Engineer: The target is Immunity protein 26 from Gammaproteobacteria, possibly just one domain of it: MKVKYKEGDIFVIPMSNGKYALCQVVFAPKQKFKQAIGFCILSIQDTEEFEEKSSLTSLSFEKFGKVMKVIFTGNQNISKGIWKIIGHTNLTEEKKQLKIFNYAGGLYDGEEEIRRLSVAEYPNYTTMGVSGFELVDNVLINI
The starting binder is a nanobody: DVQLQASGGGSVQAGGSLRLSCVASQNINDLDFIGWYRQVPGSQRERVALIGAFFTDYAGSVEGRFTISRDNAKNSIYLQMNNLKPEDSAVYYCRAELYRPYWGQGTQVTVSS

Predicted starting complex, target first:
Amino acid sequence: MKVKYKEGDIFVIPMSNGKYALCQVVFAPKQKFKQAIGFCILSIQDTEEFEEKSSLTSLSFEKFGKVMKVIFTGNQNISKGIWKIIGHTNLTEEKKQLKIFNYAGGLYDGEEEIRRLSVAEYPNYTTMGVSGFELVDNVLINI
Amino acid sequence: DVQLQASGGGSVQAGGSLRLSCVASQNINDLDFIGWYRQVPGSQRERVALIGAFFTDYAGSVEGRFTISRDNAKNSIYLQMNNLKPEDSAVYYCRAELYRPYWGQGTQVTVSS
Repeated sequence: MKVKYKEGDIFVIPMSNGKYALCQVVFAPKQKFKQAIGFCILSIQDTEEFEEKSSLTSLSFEKFGKVMKVIFTGNQNISKGIWKIIGHTNLTEEKKQLKIFNYAGGLYDGEEEIRRLSVAEYPNYTTMGVSGFELVDNVLINI
Repeated sequence: DVQLQASGGGSVQAGGSLRLSCVASQNINDLDFIGWYRQVPGSQRERVALIGAFFTDYAGSVEGRFTISRDNAKNSIYLQMNNLKPEDSAVYYCRAELYRPYWGQGTQVTVSS
């Protein structure tokens, strides 16, 4: 990998509609999920510029009728610098909760599986699936 | 809703091979992931192998022996199971994830010693 990144890094995604998503890395795994990243969206904006004002709250968005605050996708674009890192700020405690997820029926905190979930519990947790970049763009343009 | 049709189960002696197939009702590139679980009576379903846009994932007990693959034109995934052992005997389920889980019908795999 060419570009190193870490939790808290702020980066931009150029969107197909000509706008930019300002994003923050909330999950930067190094082991089991090392091919993936998780990120939240801070704003949809017309420029690539980062304003370093505090209190940027992550946006909620819908995916198939479910309200979500985190996207999991491949790490290729951030590693190649296509999604440019333009800043950094420490994750809030709320954002640290975004790496608690259901992966394939296991409840994970980051890369550590805590326990198995029953199917009845699935609605209580974000499902971790690693979305392709076209799906990521489609989510962003509908925010 | 995602509909899944699994096939390819059967009986085989230890050391043998089987290939499971699963056909999805929609483009598998639109799913978060798709793959295989298995279950023996009295136990929870356990992950066997998953495939997504940017990863493959195997349970440790099958790594090196099982291979998951996809054919996007047929909306299908396959599980090639080589060097089968009696402990691989189970009902195998195809699972897709699209904001929630979808399950196919099971297909029985029986490996005799």
Where does it sit, and how far can the results be trusted?

Analyst: Structures and binding effects here are all computed estimates, and only experiments could confirm them. Residues are counted straight along each chain, not by an antibody scheme. In the starting model, binder F54 and F55 (CDR2) pack on target V130, with F54 also on G74, G132 and F133 and F55 on Y103. Binder D57 pairs with target K32 and hydrogen-bonds to Y103. In CDR1, D32 pairs with target K63 and F33 lies on G129. In CDR3, L98 and Y99 pack on target F64, P101 on Y122 and E97 on T127. The surface is thus largely greasy and aromatic, with lysines at its edge.

Engineer: The first mutant changes D to Q at position 32 in CDR1 and R to G at position 95 in CDR3. How does it fare?

Analyst: It ranks better and becomes the reference. The contacts don't explain why: D32 gives up its salt bridge with target K63 and its hydrogen bond to S131, while Q32 keeps only the packing on G129. R95 packs on target A104, and G95 has no side chain to do so. The two replacements come together, so neither earns the credit.

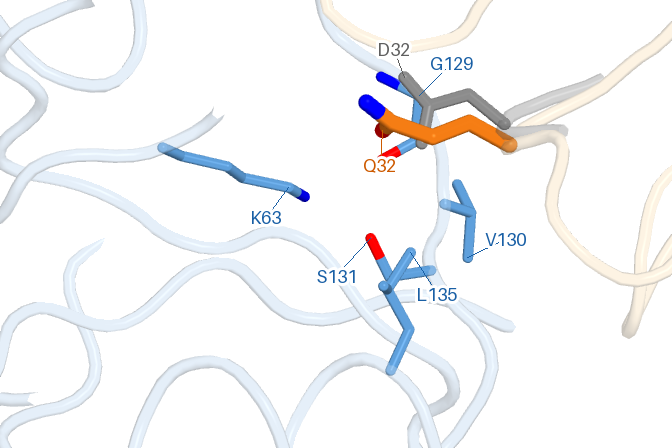
D to Q at position 32, with the old side chain gray, the new one orange and target residues including K63, G129 and S131 blue. Each close-up shows one of several predicted models, with close polar atoms joined by dashes; some don't hold up in repeat predictions, and the text doesn't count them.

Engineer: Next, F to S at position 54 in CDR2, with L to W at position 98 in CDR3?

Analyst: This mutant ranks worse, so the reference stays. F54 packs on target G74, Q76, V130, S131, G132 and F133, and L98 packs on F64. With both changed, the model no longer settles on a reliable arrangement. S is small and polar, so it probably fills that greasy site poorly, though the W at 98 may share the blame.

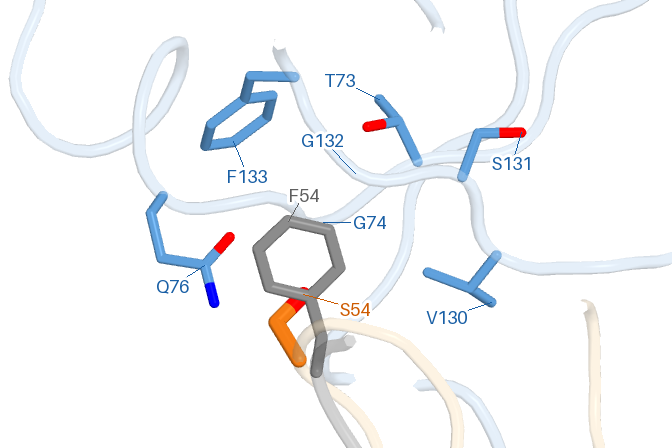
F to S at position 54, near target G74, Q76, V130 and F133.

Engineer: What about Q to Y at position 32 and P to L at position 101, in CDR1 and CDR3?

Analyst: Predicted affinity is lower, and the reference is kept. Q32 rests on target G129 and P101 on Y122; the mutant yields no dependable pose to show what replaces those contacts. Y is much bulkier than Q, which may not suit the spot by G129, but the pair can't be separated.

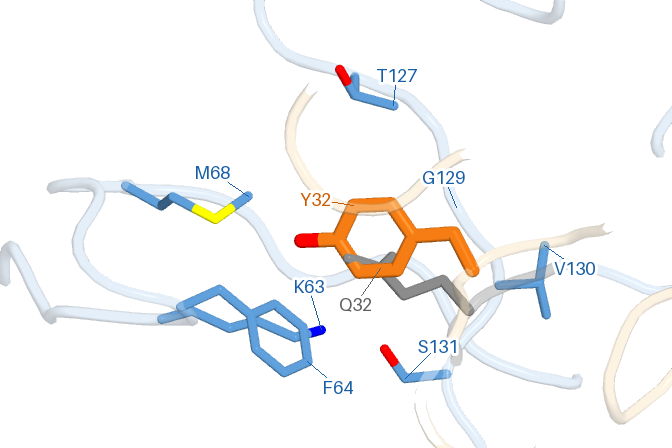
Q to Y at position 32, near target K63, G129 and S131.

Engineer: Then two neighbors in CDR2: A to G at position 53 and F to I at position 54?

Analyst: That is computed to be strongly unfavorable, and the reference is unchanged. A53 only grazes target G132, while F54 covers the broad patch from G74 to F133. I is greasy but not aromatic, so greasiness alone may not be enough at 54. The binding mode becomes uncertain, and the G at 53 could contribute.

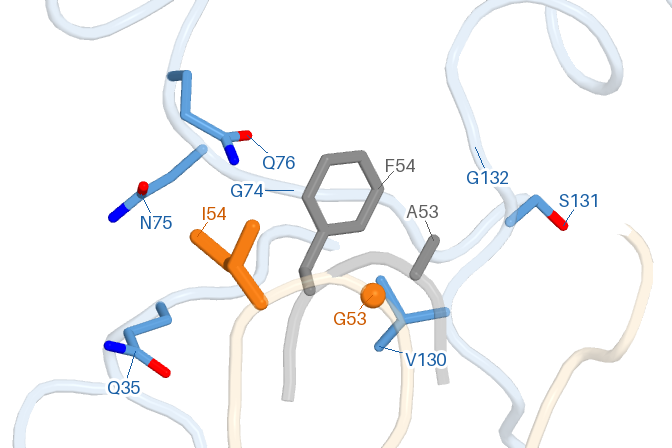
A to G at position 53 and F to I at position 54, near target G74, Q76, V130 and G132.

Engineer: How about two small changes, Q to N at position 32 and E to D at position 97?

Analyst: They rank far worse together, leaving the reference in place. Q32 packs on target G129 and E97 on T127. Each new side chain is just a shorter version of the old one, yet the predicted placement falls apart. The contacts don't say which replacement matters.

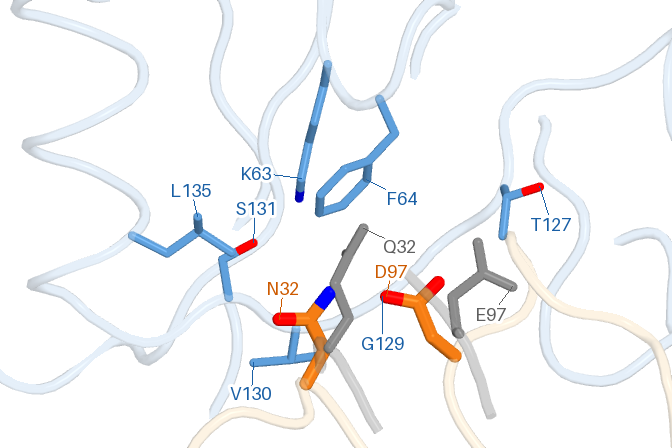
Q to N at position 32 and E to D at position 97, near target T127, G129 and S131.

Engineer: And in CDR2, A to L at position 53 with D to N at position 57?

Analyst: The pair is predicted to impair binding badly, so the reference stands. D57 makes a salt bridge with target K32, plus a hydrogen bond to Y103 and packing on it. N is similar in size but uncharged, so losing the charge beside K32 is a likely part of the problem. The larger L at 53, by target G132, may be another.

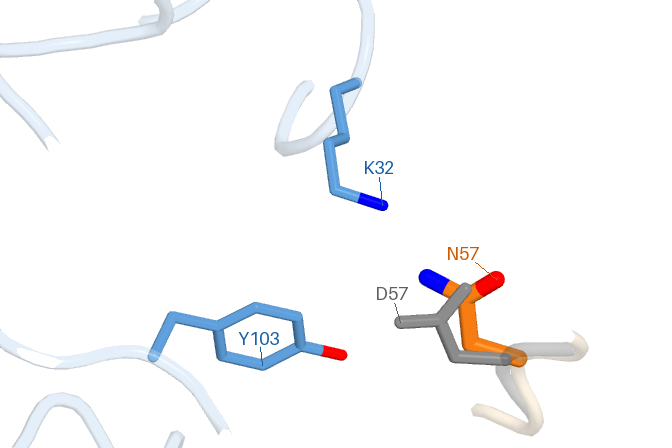
D to N at position 57, laid onto the earlier design's pose, near target K32 and Y103.

Engineer: Now F to A at position 55 in CDR2, and P to L at position 101 again?

Analyst: Predicted affinity is much lower, and the reference carries on. In the current pose F55 packs on target V130, and P101 on Y122. A is far smaller than F and probably leaves V130 poorly covered. L at 101 has now been in two losing mutants, each time with a partner.

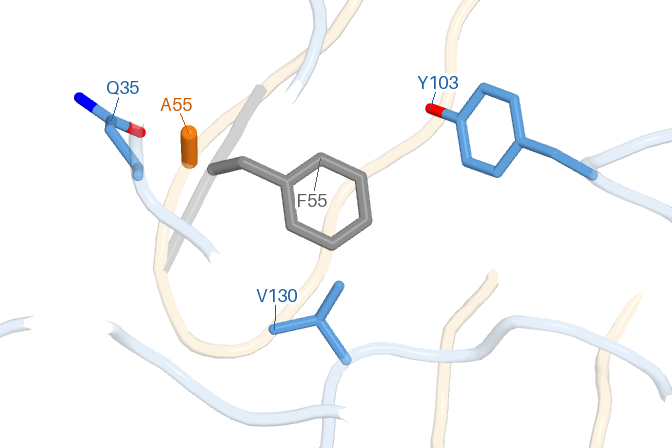
F to A at position 55, laid onto the earlier design's pose, near target Q35, Y103 and V130.

Engineer: Would V at position 55 do, combined with D to W at position 57?

Analyst: This mutant also ranks far worse, and the reference holds. V keeps some grease against target V130 but lacks the aromatic ring. W at 57 removes the negative charge that faces K32 and is much bulkier. Either could be enough to unsettle the pose, and the result doesn't tell them apart.

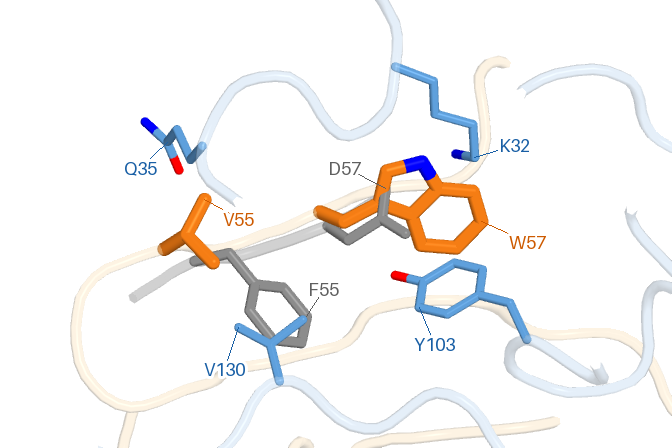
F to V at position 55 and D to W at position 57, laid onto the earlier design's pose, near target K32, Y103 and V130.

Engineer: Back in CDR1, what do Q to N at position 32 and F to N at position 33 do?

Analyst: Predicted affinity is about the same, so the reference is retained. N32 still packs on target G129 and adds a hydrogen bond to S131. F33 loses its packing on G129, but N33 hydrogen-bonds to the backbone of M128. Polar contacts seem to make up for the lost grease. N at 32 is evidently tolerable here, which casts some suspicion on the earlier E to D at position 97.

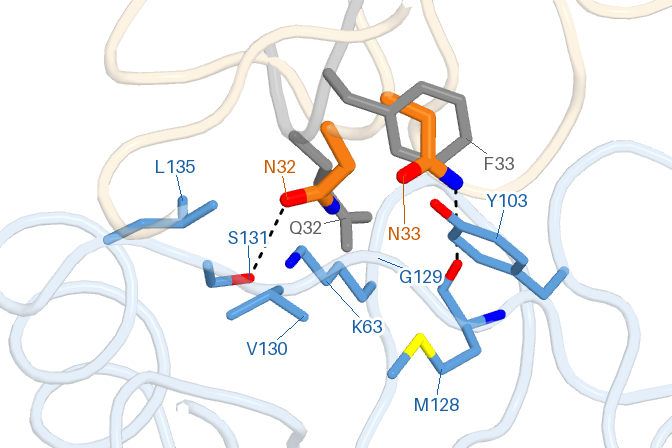
Q to N at position 32 and F to N at position 33, near target M128, G129 and S131.

Engineer: What if position 54 goes from F to W, a larger aromatic, while position 57 goes from D to T?

Analyst: It is expected to reduce affinity sharply, and the reference remains. F54 covers target G74, Q76, V130 and F133; W keeps the aromatic character but is larger, so size may matter there too. T at 57 drops the charge that pairs with K32. No trustworthy pose emerges, and the blame can't be divided.

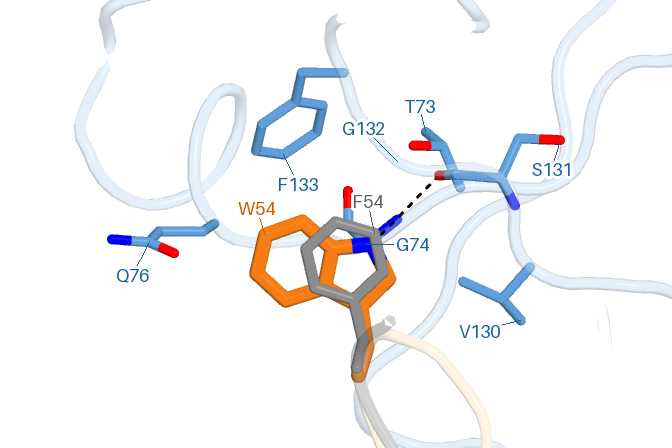
F to W at position 54, near target G74, Q76, V130 and F133.

Engineer: In CDR3, how do Y to W at position 99 and P to A at position 101 score?

Analyst: They rank better together, and this mutant is the new reference. W99 still packs on target F64, as Y99 does, while A101 makes only light contact with V119 and Y122. The binder also shifts: F33 now reaches Y103, and R47 pairs with E113, but L98 leaves F64. The larger aromatic surface of W may suit F64, though the shift and the second replacement blur the cause.

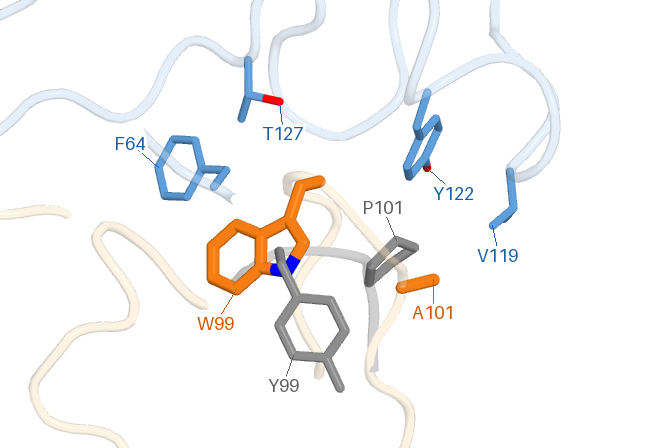
Y to W at position 99 and P to A at position 101, with the old binder laid onto the new pose, near target F64, V119, Y122 and T127.

Engineer: From there, D to E at position 57 and A to F at position 101?

Analyst: Binding is predicted to suffer badly, and the reference is not replaced. D57 pairs with target K32 and hydrogen-bonds to Y103. E has the same charge but is longer, so charge alone may not satisfy this site. F at 101 is also far bulkier than A near V119 and Y122, and may be what disrupts the pose.

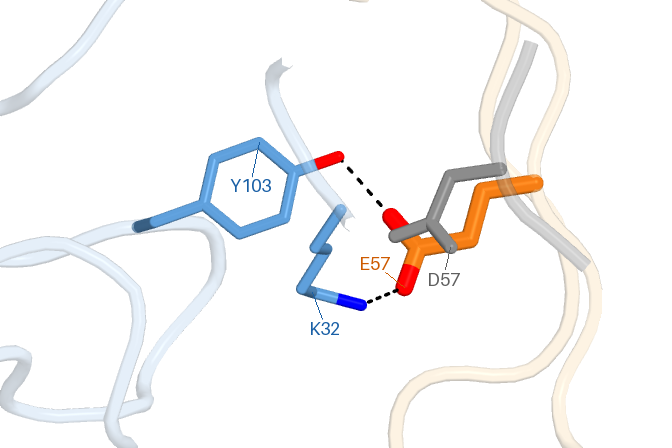
D to E at position 57, near target K32 and Y103.

Engineer: And F to M at position 33 with A to G at position 101?

Analyst: Much worse by prediction, so the reference persists. F33 now packs on target Y103, A104 and G129, and flexible M may be a poor stand-in for a flat ring. A101 touches V119 and Y122 only lightly, so G gives up little visible contact. Still, the two are not tested apart.

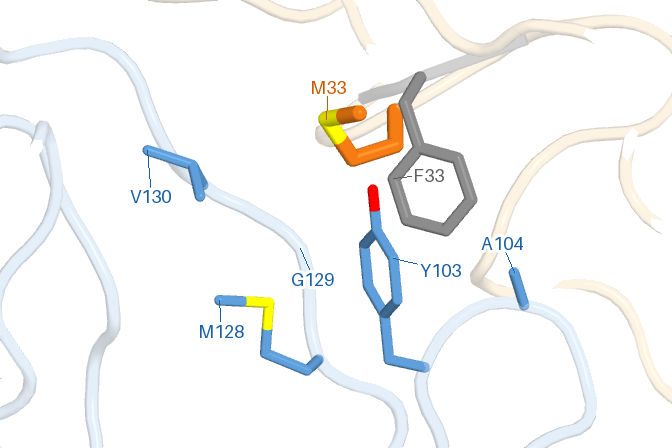
F to M at position 33, near target Y103, A104, M128 and G129.

Engineer: Can both CDR2 aromatics change at once, F to L at position 54 and F to Y at position 55?

Analyst: The combination is computed to be highly unfavorable, and the reference survives. F54 packs on target T73, G74, Q76, V130, G132 and F133; F55 packs on Q35, Y103 and V130. L gives up the ring at 54, while Y adds a polar hydroxyl at 55. Either may hurt, and the modelled pose is lost.

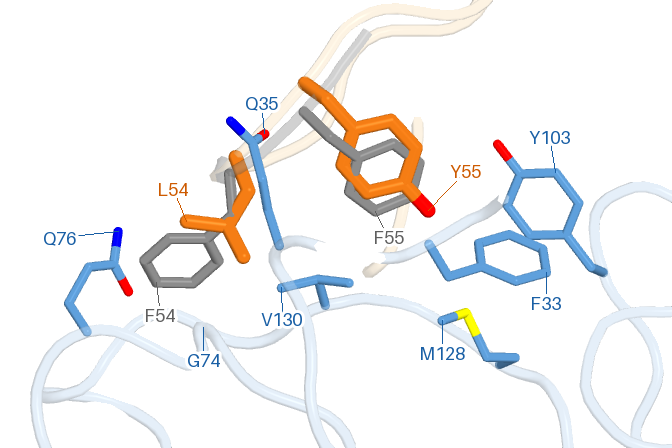
F to L at position 54 and F to Y at position 55, near target Q35, G74, Q76, Y103 and V130.

Engineer: Next, D to N at position 30 in CDR1 and E to A at position 97 in CDR3?

Analyst: This mutant is expected to enhance affinity by a large margin, and it becomes the reference. On paper E97 looks valuable, with a salt bridge to target R116 and a hydrogen bond to Y122, whereas A97 only brushes T127 and N30 only brushes L135. But the binder shifts again, and its framework moves in: Y37 packs on A104, Q44 on S118 and R45 on V119. Those gains may outweigh the lost pair, though the share of each replacement is unknown.

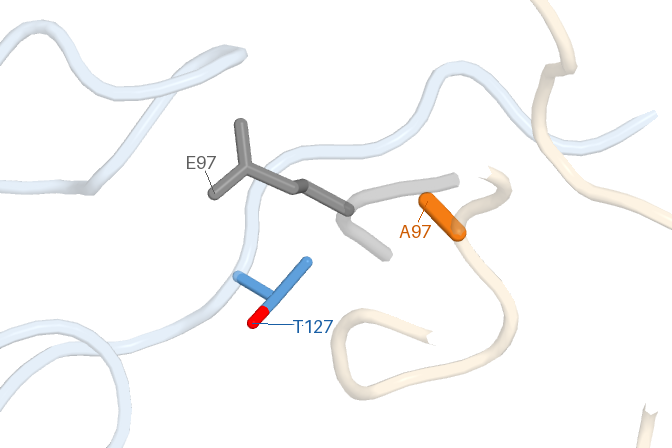
E to A at position 97, with the old binder laid onto the new pose, near target T127.

Engineer: And F to T at position 54 with D to W at position 57?

Analyst: It ranks far worse, and the reference stays. F54 packs on target G74, Q76, V130, G132 and F133, which small, polar T is unlikely to cover. D57 now hydrogen-bonds to Y103 and packs on it, without the K32 salt bridge. W can't be cleared of blame either.

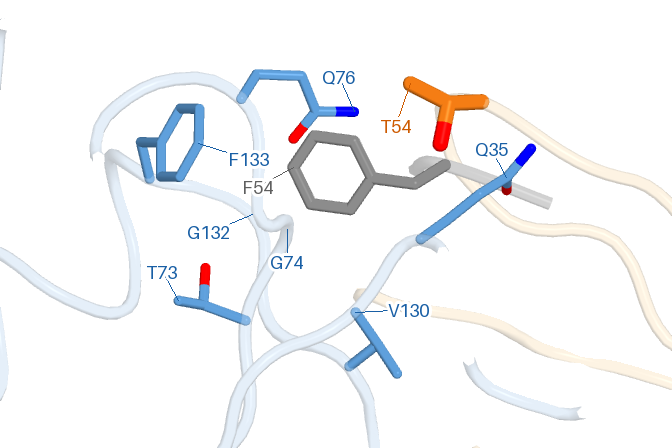
F to T at position 54, laid onto the earlier design's pose, near target G74, Q76, V130 and F133.

Engineer: Which sequence ranks best overall, then?

Analyst: It is the mutant with N30 and A97, which also carries Q32, G95, W99 and A101. It ranks far better than the start: DVQLQASGGGSVQAGGSLRLSCVASQNINNLQFIGWYRQVPGSQRERVALIGAFFTDYAGSVEGRFTISRDNAKNSIYLQMNNLKPEDSAVYYCGAALWRAYWGQGTQVTVSS

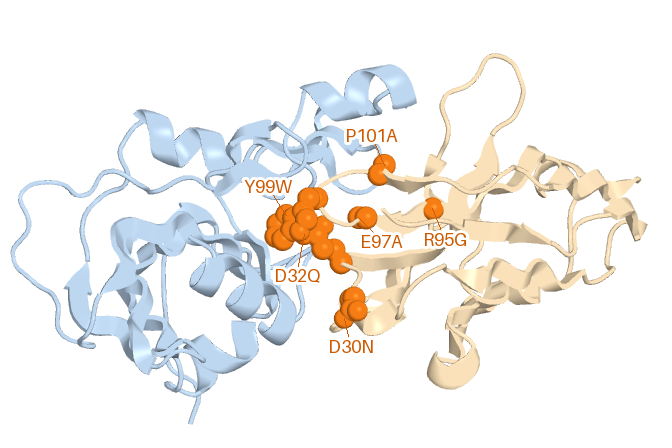
The whole complex, target pale blue and binder pale orange, with the side chains that differ from the start as orange spheres.

Engineer: What does this target want from a binder?

Analyst: The predictions favor an aromatic CDR2. F54 covers target G74, Q76, V130, G132 and F133, and all five replacements tried there (S, I, W, L and T) lose. F55 on V130 fares no better as A, V or Y. D57, beside Y103, loses as N, T, E or W, so both its charge and its short length seem to count. Every one of these tests has a partner change, so the pattern is suggestive, not proven.

In CDR3, the predictions favor W99, which in the final model packs on F61, K63, F64, L135 and V139, and a small A at 101 beside Y122; L, F and G there all appear in losing mutants. At 97, A goes with the largest gain, despite the salt bridge it gives up. CDR1 is more forgiving: Q or N serves at 32, but Y appears in a losing mutant. F33 can become N in one pose, while M fails in another, alongside a second change.

What to avoid, then, is trimming or swapping the CDR2 aromatics, changing D57, or crowding position 101. Nor should a salt bridge be kept just because it looks good: two mutants that lose one, at 32 and at 97, rank better.